# Mutating a nanobody against a Weissella cysteine desulfurase

The surface this nanobody covered on a cysteine desulfurase from Weissella combined exposed helical side chains, many of them hydrophobic, with a neighbouring strand bearing charged groups. All structures and binding outcomes here were computed, and none was measured experimentally.

Target sequence: MAFEEVVTVPGDPQKYRLNVAVKRYALLDLGFVRNNAGAYVMERSLQPMKGLAKAIKLKVVVNQDLTGIKIKTVNPVGTAKVNIFNLADNSALLELYHYYLDELVTREILQLVA

Starting nanobody: QVQLQESGGGLVQPGGSLRLSCAASGRAVSPYYMSWFRQAPGKEREFVAVAFGGIPKTFYADSVQGRFTVSRDDAKNTVYLQMNSLKPEDTAVYYCAIDVMEGSGKDVEYWGQGTQVTVSA

Computed backbone of the complex, before any changes:
């Protein structure tokens, strides 16, 4: 419901937060797009074996004032959360999930939280 | 915009080998995974292999594990599929595909035109 300062995705023990140095231009350079509420949204496919229309997605949302974040893994149409850590045969999915979040850490959108 | 061009298909005897290439243009592919799919007549398109961008990870369909090797040369913007120990069941049109983010906030899927592989005596 609300944006959080610290986020944990169900099944993932790693916590994330919005990087204190985050910049609007960095979000835009990484392909985030503003929605009607002014938040920055990015959605990436996590299942190369299924094709785009059938793949579970990683959805990342940063609020308009850059104070909070949502990170979700959702069904192909984006309407319901999916616990990707409980799925059978999820190794490629989890590799992409971690790769995309690690890239956001490297690009100073996210920080790891101990 | 990404264009993908497959090559290297052909006719080969059972037990033979072929190497497919997929050259990309319009964008550097290094940050993106690239996949191979195939479609035999009358069947749905099925996954074959994927090579991740950014990390040296690959995944294969069970039917090709141990026989096919996917690799990439990001400097040449190209992904390869080395197919060994070919069987008649491998006969299909082979497609490469990439999912890229076009500034829309969402992935866009691009496909090559396909290259025919025929395995017969």
């Amino acid at each position: 419901m609300a944006f959080e300062e610290v986020v944990t995705v169900p099944g993932d023990p790693q916590k994330y937060r919005l990087n204190v140095a985050v910049k609007r231009y960095a979000l835009l350079d990484l392909g985030f797009v503003r929605n009607n509420a002014g938040a920055y949204v990015m959605e990436r496919s996590l299942q190369p074996m299924k094709g785009l229309a059938k793949a579970i997605k990683l959805k990342v949302v940063v609020n308009q004032d850059l104070t909070g974040i949502k990170i979700k893994t959702v069904n192909p149409v984006g309407t319901a959360k999916v616990n990707i850590f409980n799925l059978a045969d999820n190794s490629a999915l989890l590799e992409l999930y971690h790769y995309y979040l690690d890239e956001l850490v490297t690009r100073e959108i996210l920080q790891l939280v101990a | 915009q990404v264009q993908l061009q497959e090559s290297g298909g052909g006719l080969v005897q059972p037990g033979g080998s072929l190497r497919l290439s997929c050259a990309a243009s319009g964008r550097a592919v290094s940050p993106y995974y690239m996949s191979w799919f195939r479609q035999a007549p009358g069947k749905e398109r099925e996954f074959v292999a994927v090579a991740f961008g950014g990390i040296p990870k690959t995944f294969y369909a069970d039917s090709v594990q141990g026989r096919f090797t996917v690799s990439r040369d990001d400097a040449k913007n190209t992904v390869y599929l080395q197919m060994n120990s070919l069987k008649p069941e491998d006969t299909a049109v082979y497609y490469c595909a990439i999912d890229v983010m076009e500034g829309s906030g969402k992935d866009v899927e691009y496909w090559g035109q396909g290259t025919q592989v025929t395995v017969s005596a």

Residues are numbered sequentially along each chain, without an antibody numbering scheme. Initially, the binder's CDR1, CDR2 and framework covered the target's helical Pro48, Met49 and Ala92 to Tyr99, while CDR3 lay along its Met42 to Ser45 strand and reached Leu52. Each round mutated the current lead, at first the starting nanobody, and was judged against it.

## Round 1: Tyr33Trp

The binder's Tyr33, in CDR1, rested on the target's Pro48 and Leu96. With Tyr33Trp applied, predicted binding fell sharply. No reliable pose emerged, perhaps because the broader indole ring did not fit.

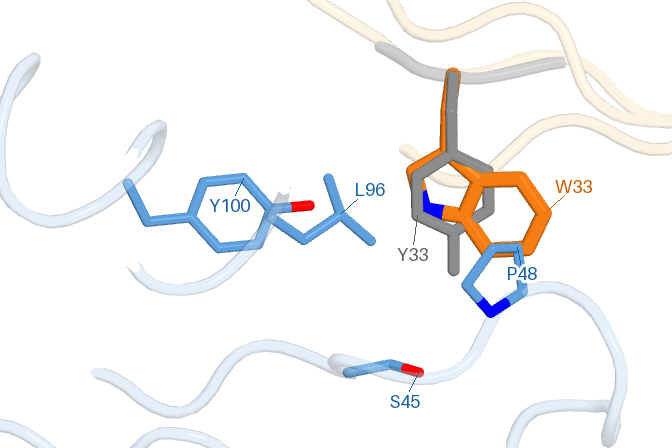
Tyr33Trp overlaid on the earlier pose near target Pro48 and Leu96, with the old side chain gray, the new one orange and target residues blue. Here and below, any dashes link polar atoms that lie close in one sampled model; a bond that most other predictions lack is treated as absent in the text.

## Round 2: Tyr33Val + Ser35Val + Phe59Gly + Asp107Glu

Besides Tyr33, this changed CDR1's Ser35, which grazed target Pro48; CDR2's Phe59, which covered target Ser91, Ala92 and Glu95; and CDR3's Asp107, which formed a salt bridge with target Arg44. In this variant, predicted recognition was far poorer. The complex could not be modelled confidently. Losing the Phe59 ring was one plausible cause among several.

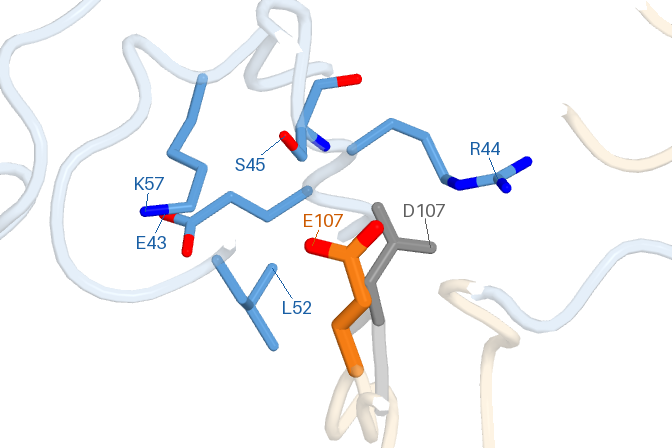
Asp107Glu overlaid on the earlier pose near target Arg44, Ser45 and Leu52.

## Round 3: Tyr33Val

Here only the tyrosine against target Pro48 and Leu96 was replaced. The Tyr33Val variant was predicted to bind about as strongly, and was not kept. Valine reached the same partners, suggesting that the ring was dispensable and that round 2's loss involved its other mutations.

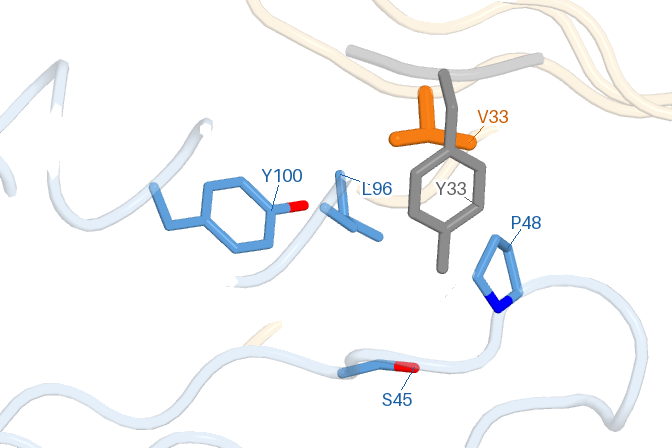
Tyr33Val beside target Pro48 and Leu96.

## Round 4: Phe52Ile

CDR2's Phe52 lay against the target's Glu95 and Leu96. When Phe52Ile was applied, computed binding dropped steeply. The binder's placement became uncertain. Although also hydrophobic, branched isoleucine probably could not replace a flat ring against the helix.

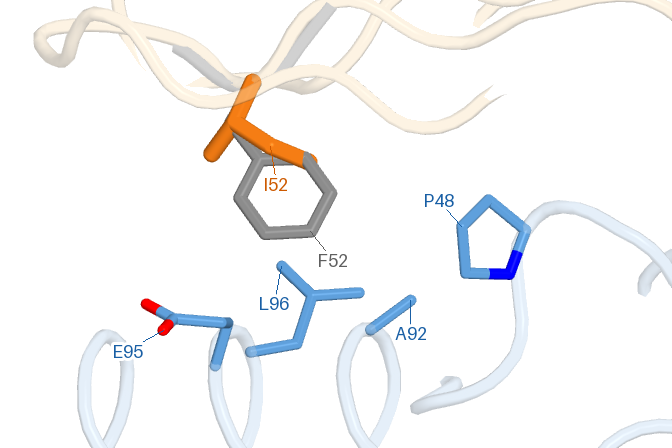
Phe52Ile overlaid on the earlier pose near target Glu95 and Leu96.

## Round 5: Lys106Leu + Glu109Gln

In CDR3, Lys106 touched target Glu43, and Glu109 hydrogen-bonded to the backbone of target Leu52. Modelled recognition was much poorer in this variant. No dependable complex resulted, and either lost charge could have mattered.

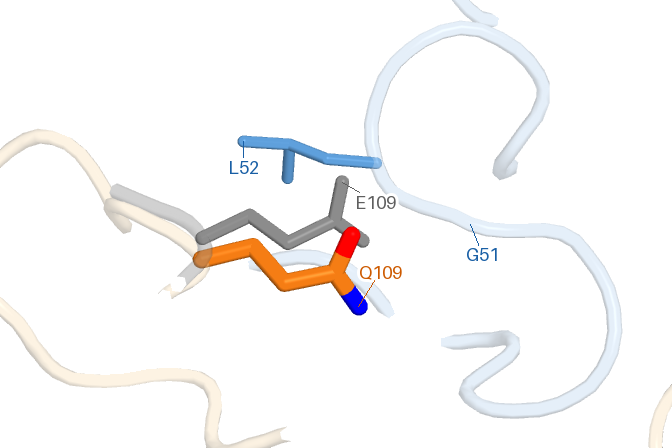
Glu109Gln overlaid on the earlier pose near target Gly51 and Leu52.

## Round 6: Lys57Leu + Glu109Gln

CDR2's Lys57, which formed a salt bridge with target Glu95, was changed along with Glu109, the partner of target Leu52. The variant was predicted to bind far less strongly. Its pose was unresolved. Glu109Gln was again a suspect, since an amide accepts hydrogen bonds more weakly than a carboxylate, but it was never tested alone.

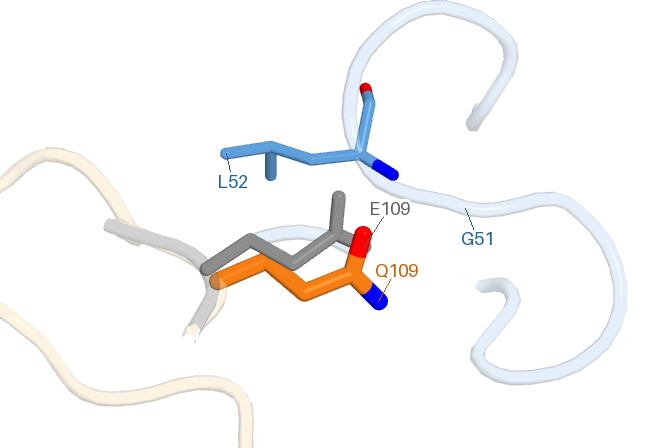
Glu109Gln, from the pairing with Lys57Leu, overlaid on the earlier pose near target Gly51 and Leu52.

## Round 7: Tyr33Asn + Lys57Arg

The binder's Tyr33 touched target Pro48 and Leu96, and its Lys57 paired with target Glu95. With both mutations applied, predicted binding rose, making this the current lead. Asn33 retained only Pro48. Arg57 kept the salt bridge, touched target Ala92 and hydrogen-bonded to target Ser91. Arginine's broader hydrogen-bonding group may have helped, though neither mutation was isolated.

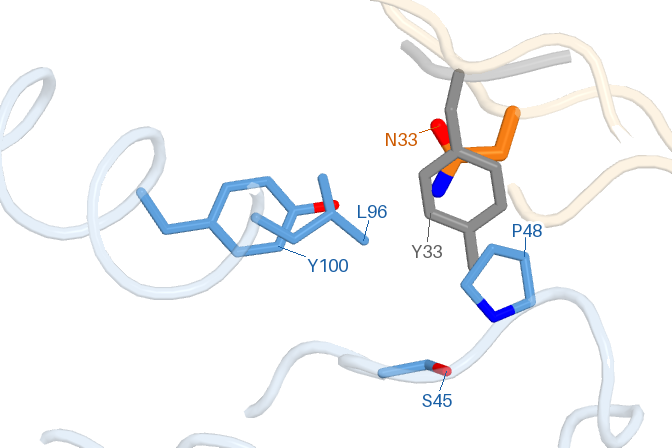
Tyr33Asn near target Pro48 and Leu96.

## Round 8: Met101Tyr

CDR3's Met101 leaned on target Met42 and Arg44. In the Met101Tyr variant, computed recognition was intact but no better, so methionine stayed. Tyrosine preserved those contacts and hydrogen-bonded to the backbone of target Gly31, showing that an extra bond need not bring a gain.

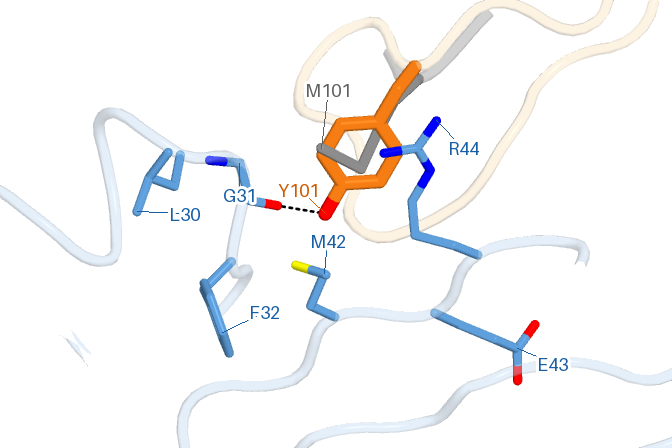
Met101Tyr among target Gly31, Met42 and Arg44.

## Round 9: Asn33Tyr + Gly105Asn

The binder's Asn33 touched target Pro48, while CDR3's Gly105 made a backbone-to-backbone hydrogen bond with target Glu43. This variant was expected to bind much less strongly. It had no convincing pose. Because Tyr33 had been tolerated originally, suspicion fell on losing glycine, which permits unusual backbone angles.

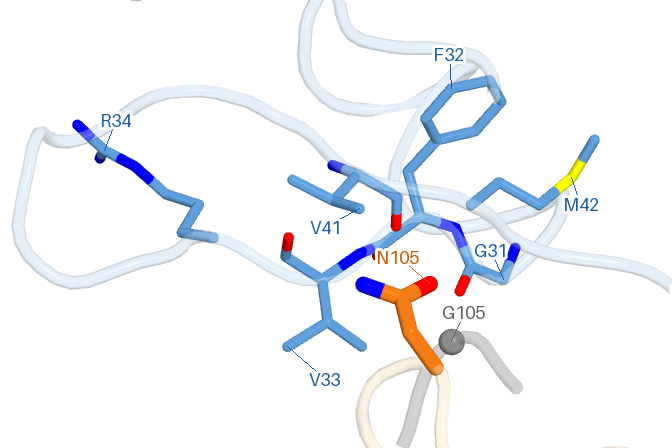
Gly105Asn overlaid on the earlier pose near target Gly31, Val33 and Met42.

## Round 10: Asp99Glu

CDR3's Asp99 only brushed target Ser45, Pro48 and Leu52. Applying Asp99Glu raised predicted binding, and the variant became the current lead. Glu99 hydrogen-bonded to Ser45 and settled against Pro48. One extra methylene apparently brought the same charge within reach.

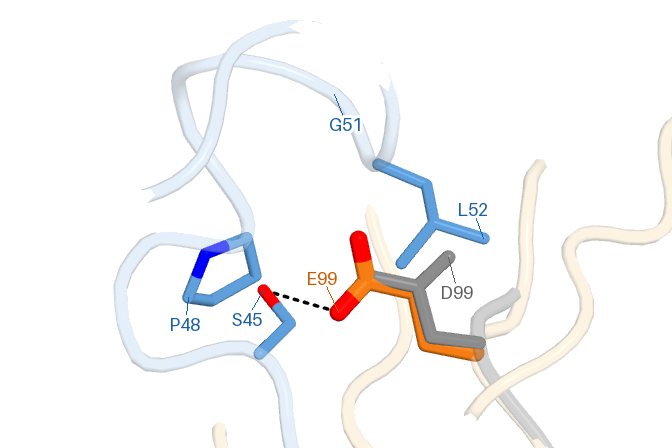
Asp99Glu beside target Ser45, Pro48 and Leu52.

## Round 11: Phe59Tyr + Asp107Ile

The binder's Phe59 now rested on target Met49. Its Asp107 paired with target Arg44 and hydrogen-bonded to the target's Ser45 backbone. In this variant, predicted recognition was poorer. The binder shifted, with Tyr59 adding target Ala92 and Ile107 meeting the target's Glu43, Leu52 and Lys57. The new packing may not have repaid the lost polar bonds in this combination.

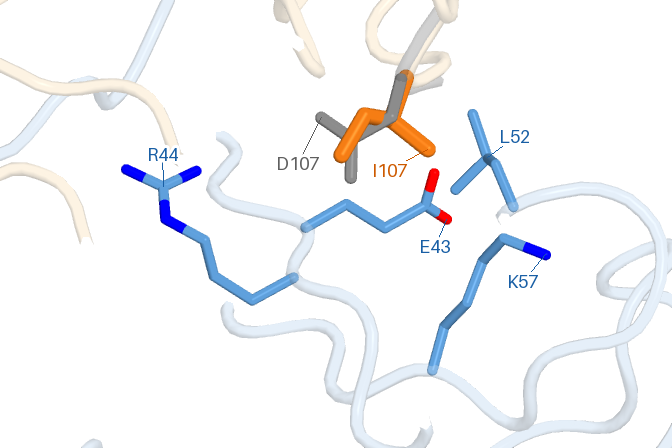
Asp107Ile near target Glu43, Leu52 and Lys57, with the old binder overlaid on the new pose.

## Round 12: Arg57Leu

The binder's Arg57 engaged target Ser91, Ala92 and Glu95. The Arg57Leu variant was computed to bind far less strongly. The pose moved, placing Leu57 on target Leu96 and Tyr99. Presumably this hydrophobic contact alone could not replace the salt bridge and hydrogen bond.

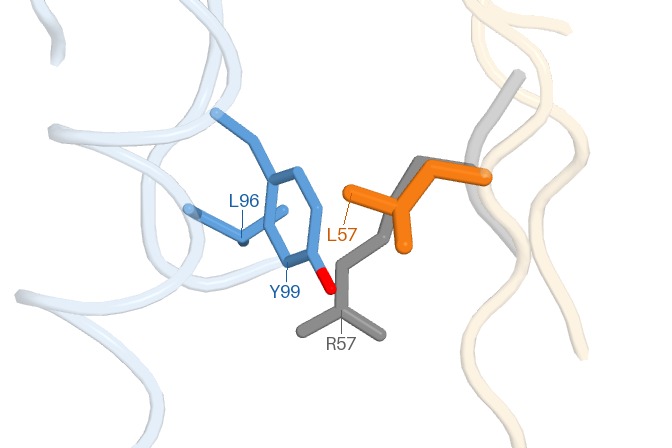
Arg57Leu near target Leu96 and Tyr99, with the old binder overlaid on the new pose.

## Round 13: Ser30Leu

CDR1's Ser30 had no lasting contact with the target. With Ser30Leu applied, predicted binding stayed roughly flat, and serine was retained. Leucine found no steady partner either, which likely explains the indifference.

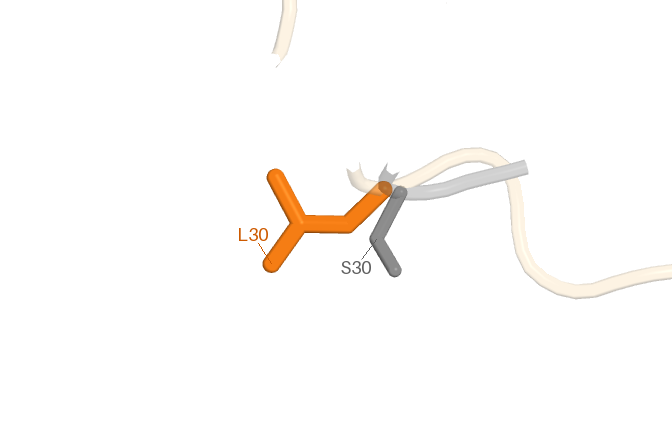
Ser30Leu, with no target residue close enough to draw.

## Round 14: Asn33Leu

The binder's Asn33 sat against target Pro48. In the Asn33Leu variant, modelled recognition was far poorer. No trustworthy pose was found. Size alone could not explain this, since the larger tyrosine had once fitted.

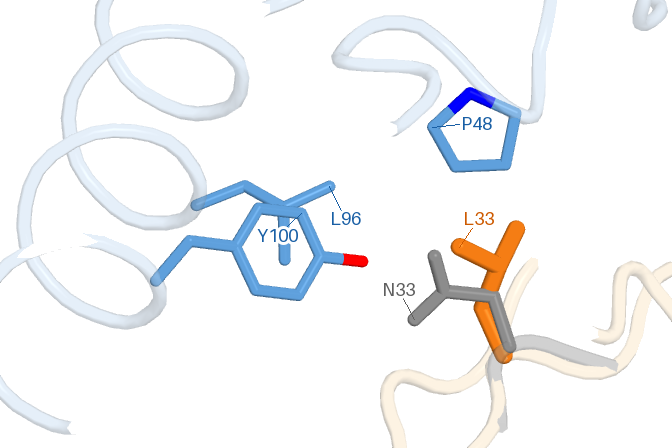
Asn33Leu overlaid on the earlier pose near target Pro48, Leu96 and Tyr100.

## Round 15: Asn33Val

The same asparagine beside target Pro48 was changed again. The Asn33Val variant was predicted to bind less strongly. Valine added target Leu96, but the binder's Phe52 lost Pro48 and its Arg57 lost target Ala92. A local gain may have disturbed neighbouring contacts.

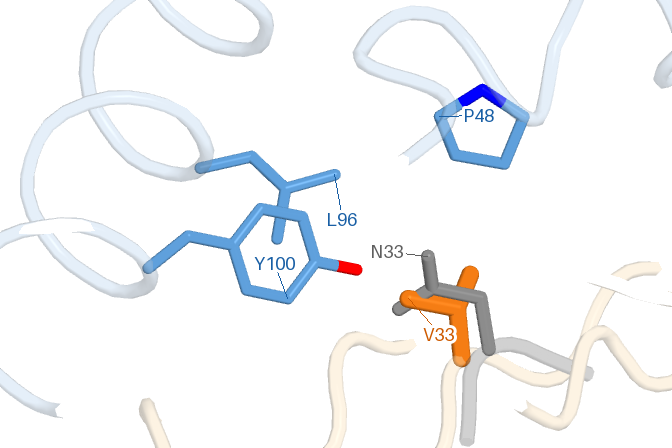
Asn33Val beside target Pro48 and Leu96.

## Round 16: Asn33Tyr + Arg57Pro

These mutations replaced the binder's Asn33, on target Pro48, and Arg57, paired with target Glu95. Once they were applied, computed binding fell heavily. No clear binding arrangement emerged. Proline removed the charge and may have strained CDR2, although tyrosine could have contributed.

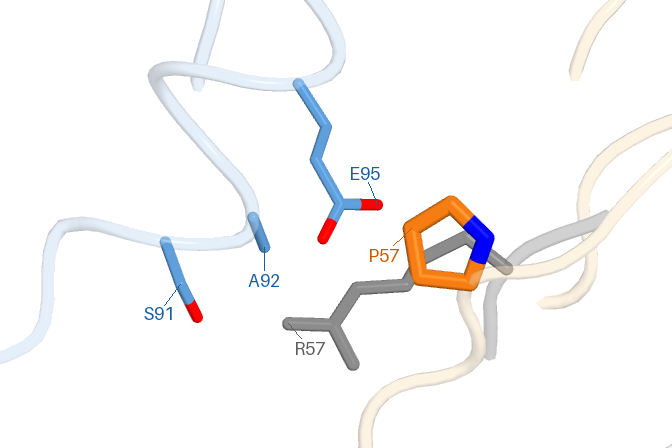
Arg57Pro overlaid on the earlier pose near target Ser91, Ala92 and Glu95.

## Round 17: Val29His + Ile55Arg + Arg57Leu + Asp107Pro

CDR1's Val29 had no steady partner, and CDR2's Ile55 touched target Glu95 and Tyr99. The binder's Arg57 and Asp107 formed salt bridges with target Glu95 and Arg44, respectively. In this variant, predicted recognition was better, and it became the current lead.

The pose shifted. Arg55 formed a salt bridge with target Glu103 and hydrogen-bonded to target Tyr99, against which the binder's Leu57 and Phe52 also packed. Pro107 lay on target Glu43 and Leu52, while His29 merely skimmed target Gly31. Arg57Leu had been costly alone, so its companions evidently compensated, perhaps through the new salt bridge, though none could be credited individually.

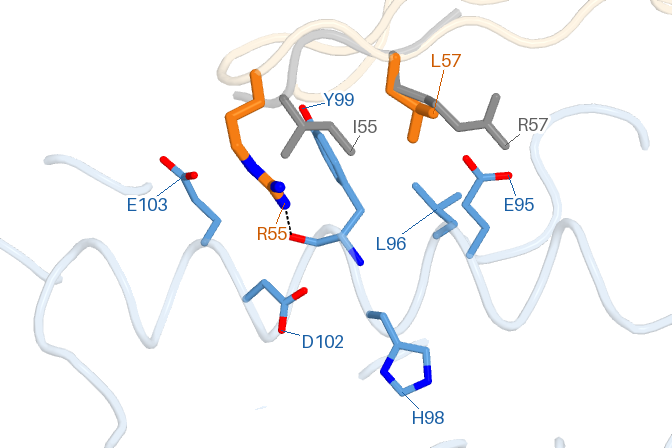
Ile55Arg and Arg57Leu near target Glu95, Tyr99 and Glu103, with the old binder overlaid on the new pose.

## The resulting design

Round 17 gave the best design overall, predicted to bind far better than the start, with a confidently modelled interface. It carried Val29His + Tyr33Asn + Ile55Arg + Lys57Leu + Asp99Glu + Asp107Pro.

Final nanobody: QVQLQESGGGLVQPGGSLRLSCAASGRAHSPYNMSWFRQAPGKEREFVAVAFGGRPLTFYADSVQGRFTVSRDDAKNTVYLQMNSLKPEDTAVYYCAIEVMEGSGKPVEYWGQGTQVTVSA

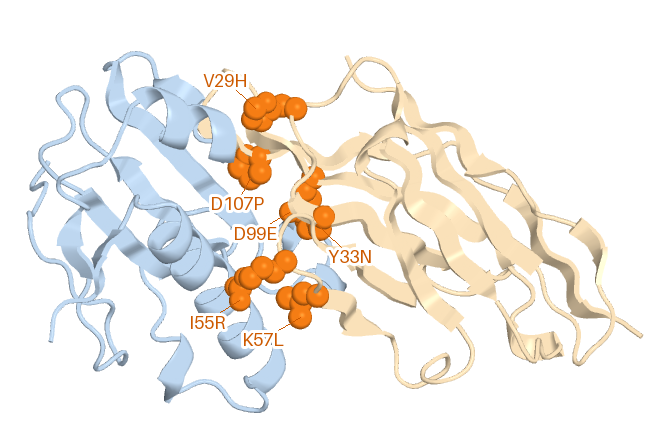
The final complex, with the target pale blue, the binder pale orange and side chains that differ from the start as orange spheres.

## What this target wants

On the helices, the predictions favored aromatic packing. The binder's Phe52 ultimately covered target Pro48, Leu96, Tyr99 and Tyr100, supported by framework Phe47 on target Met49 and Phe59 on target Ala92, Glu95 and Leu96. They also favored a positive CDR2 residue facing a helical glutamate: either Arg57 with target Glu95 or, in the shifted pose, Arg55 with target Glu103.

Along the strand and around target Leu52, the favored design used glutamates at binder positions 99 and 109, methionine at 101 (where tyrosine had also been tolerated) and, within the final combination, proline at 107. The binder's Tyr32 hydrogen-bonded to target Gly31 and Arg44.

The predictions argued against isoleucine at binder position 52, against tryptophan or leucine at 33, where asparagine was preferred to valine, and against removing the charge at 57 without compensation. Replacing the binder's Gly105 or Glu109 also looked risky, although both were changed only alongside other mutations.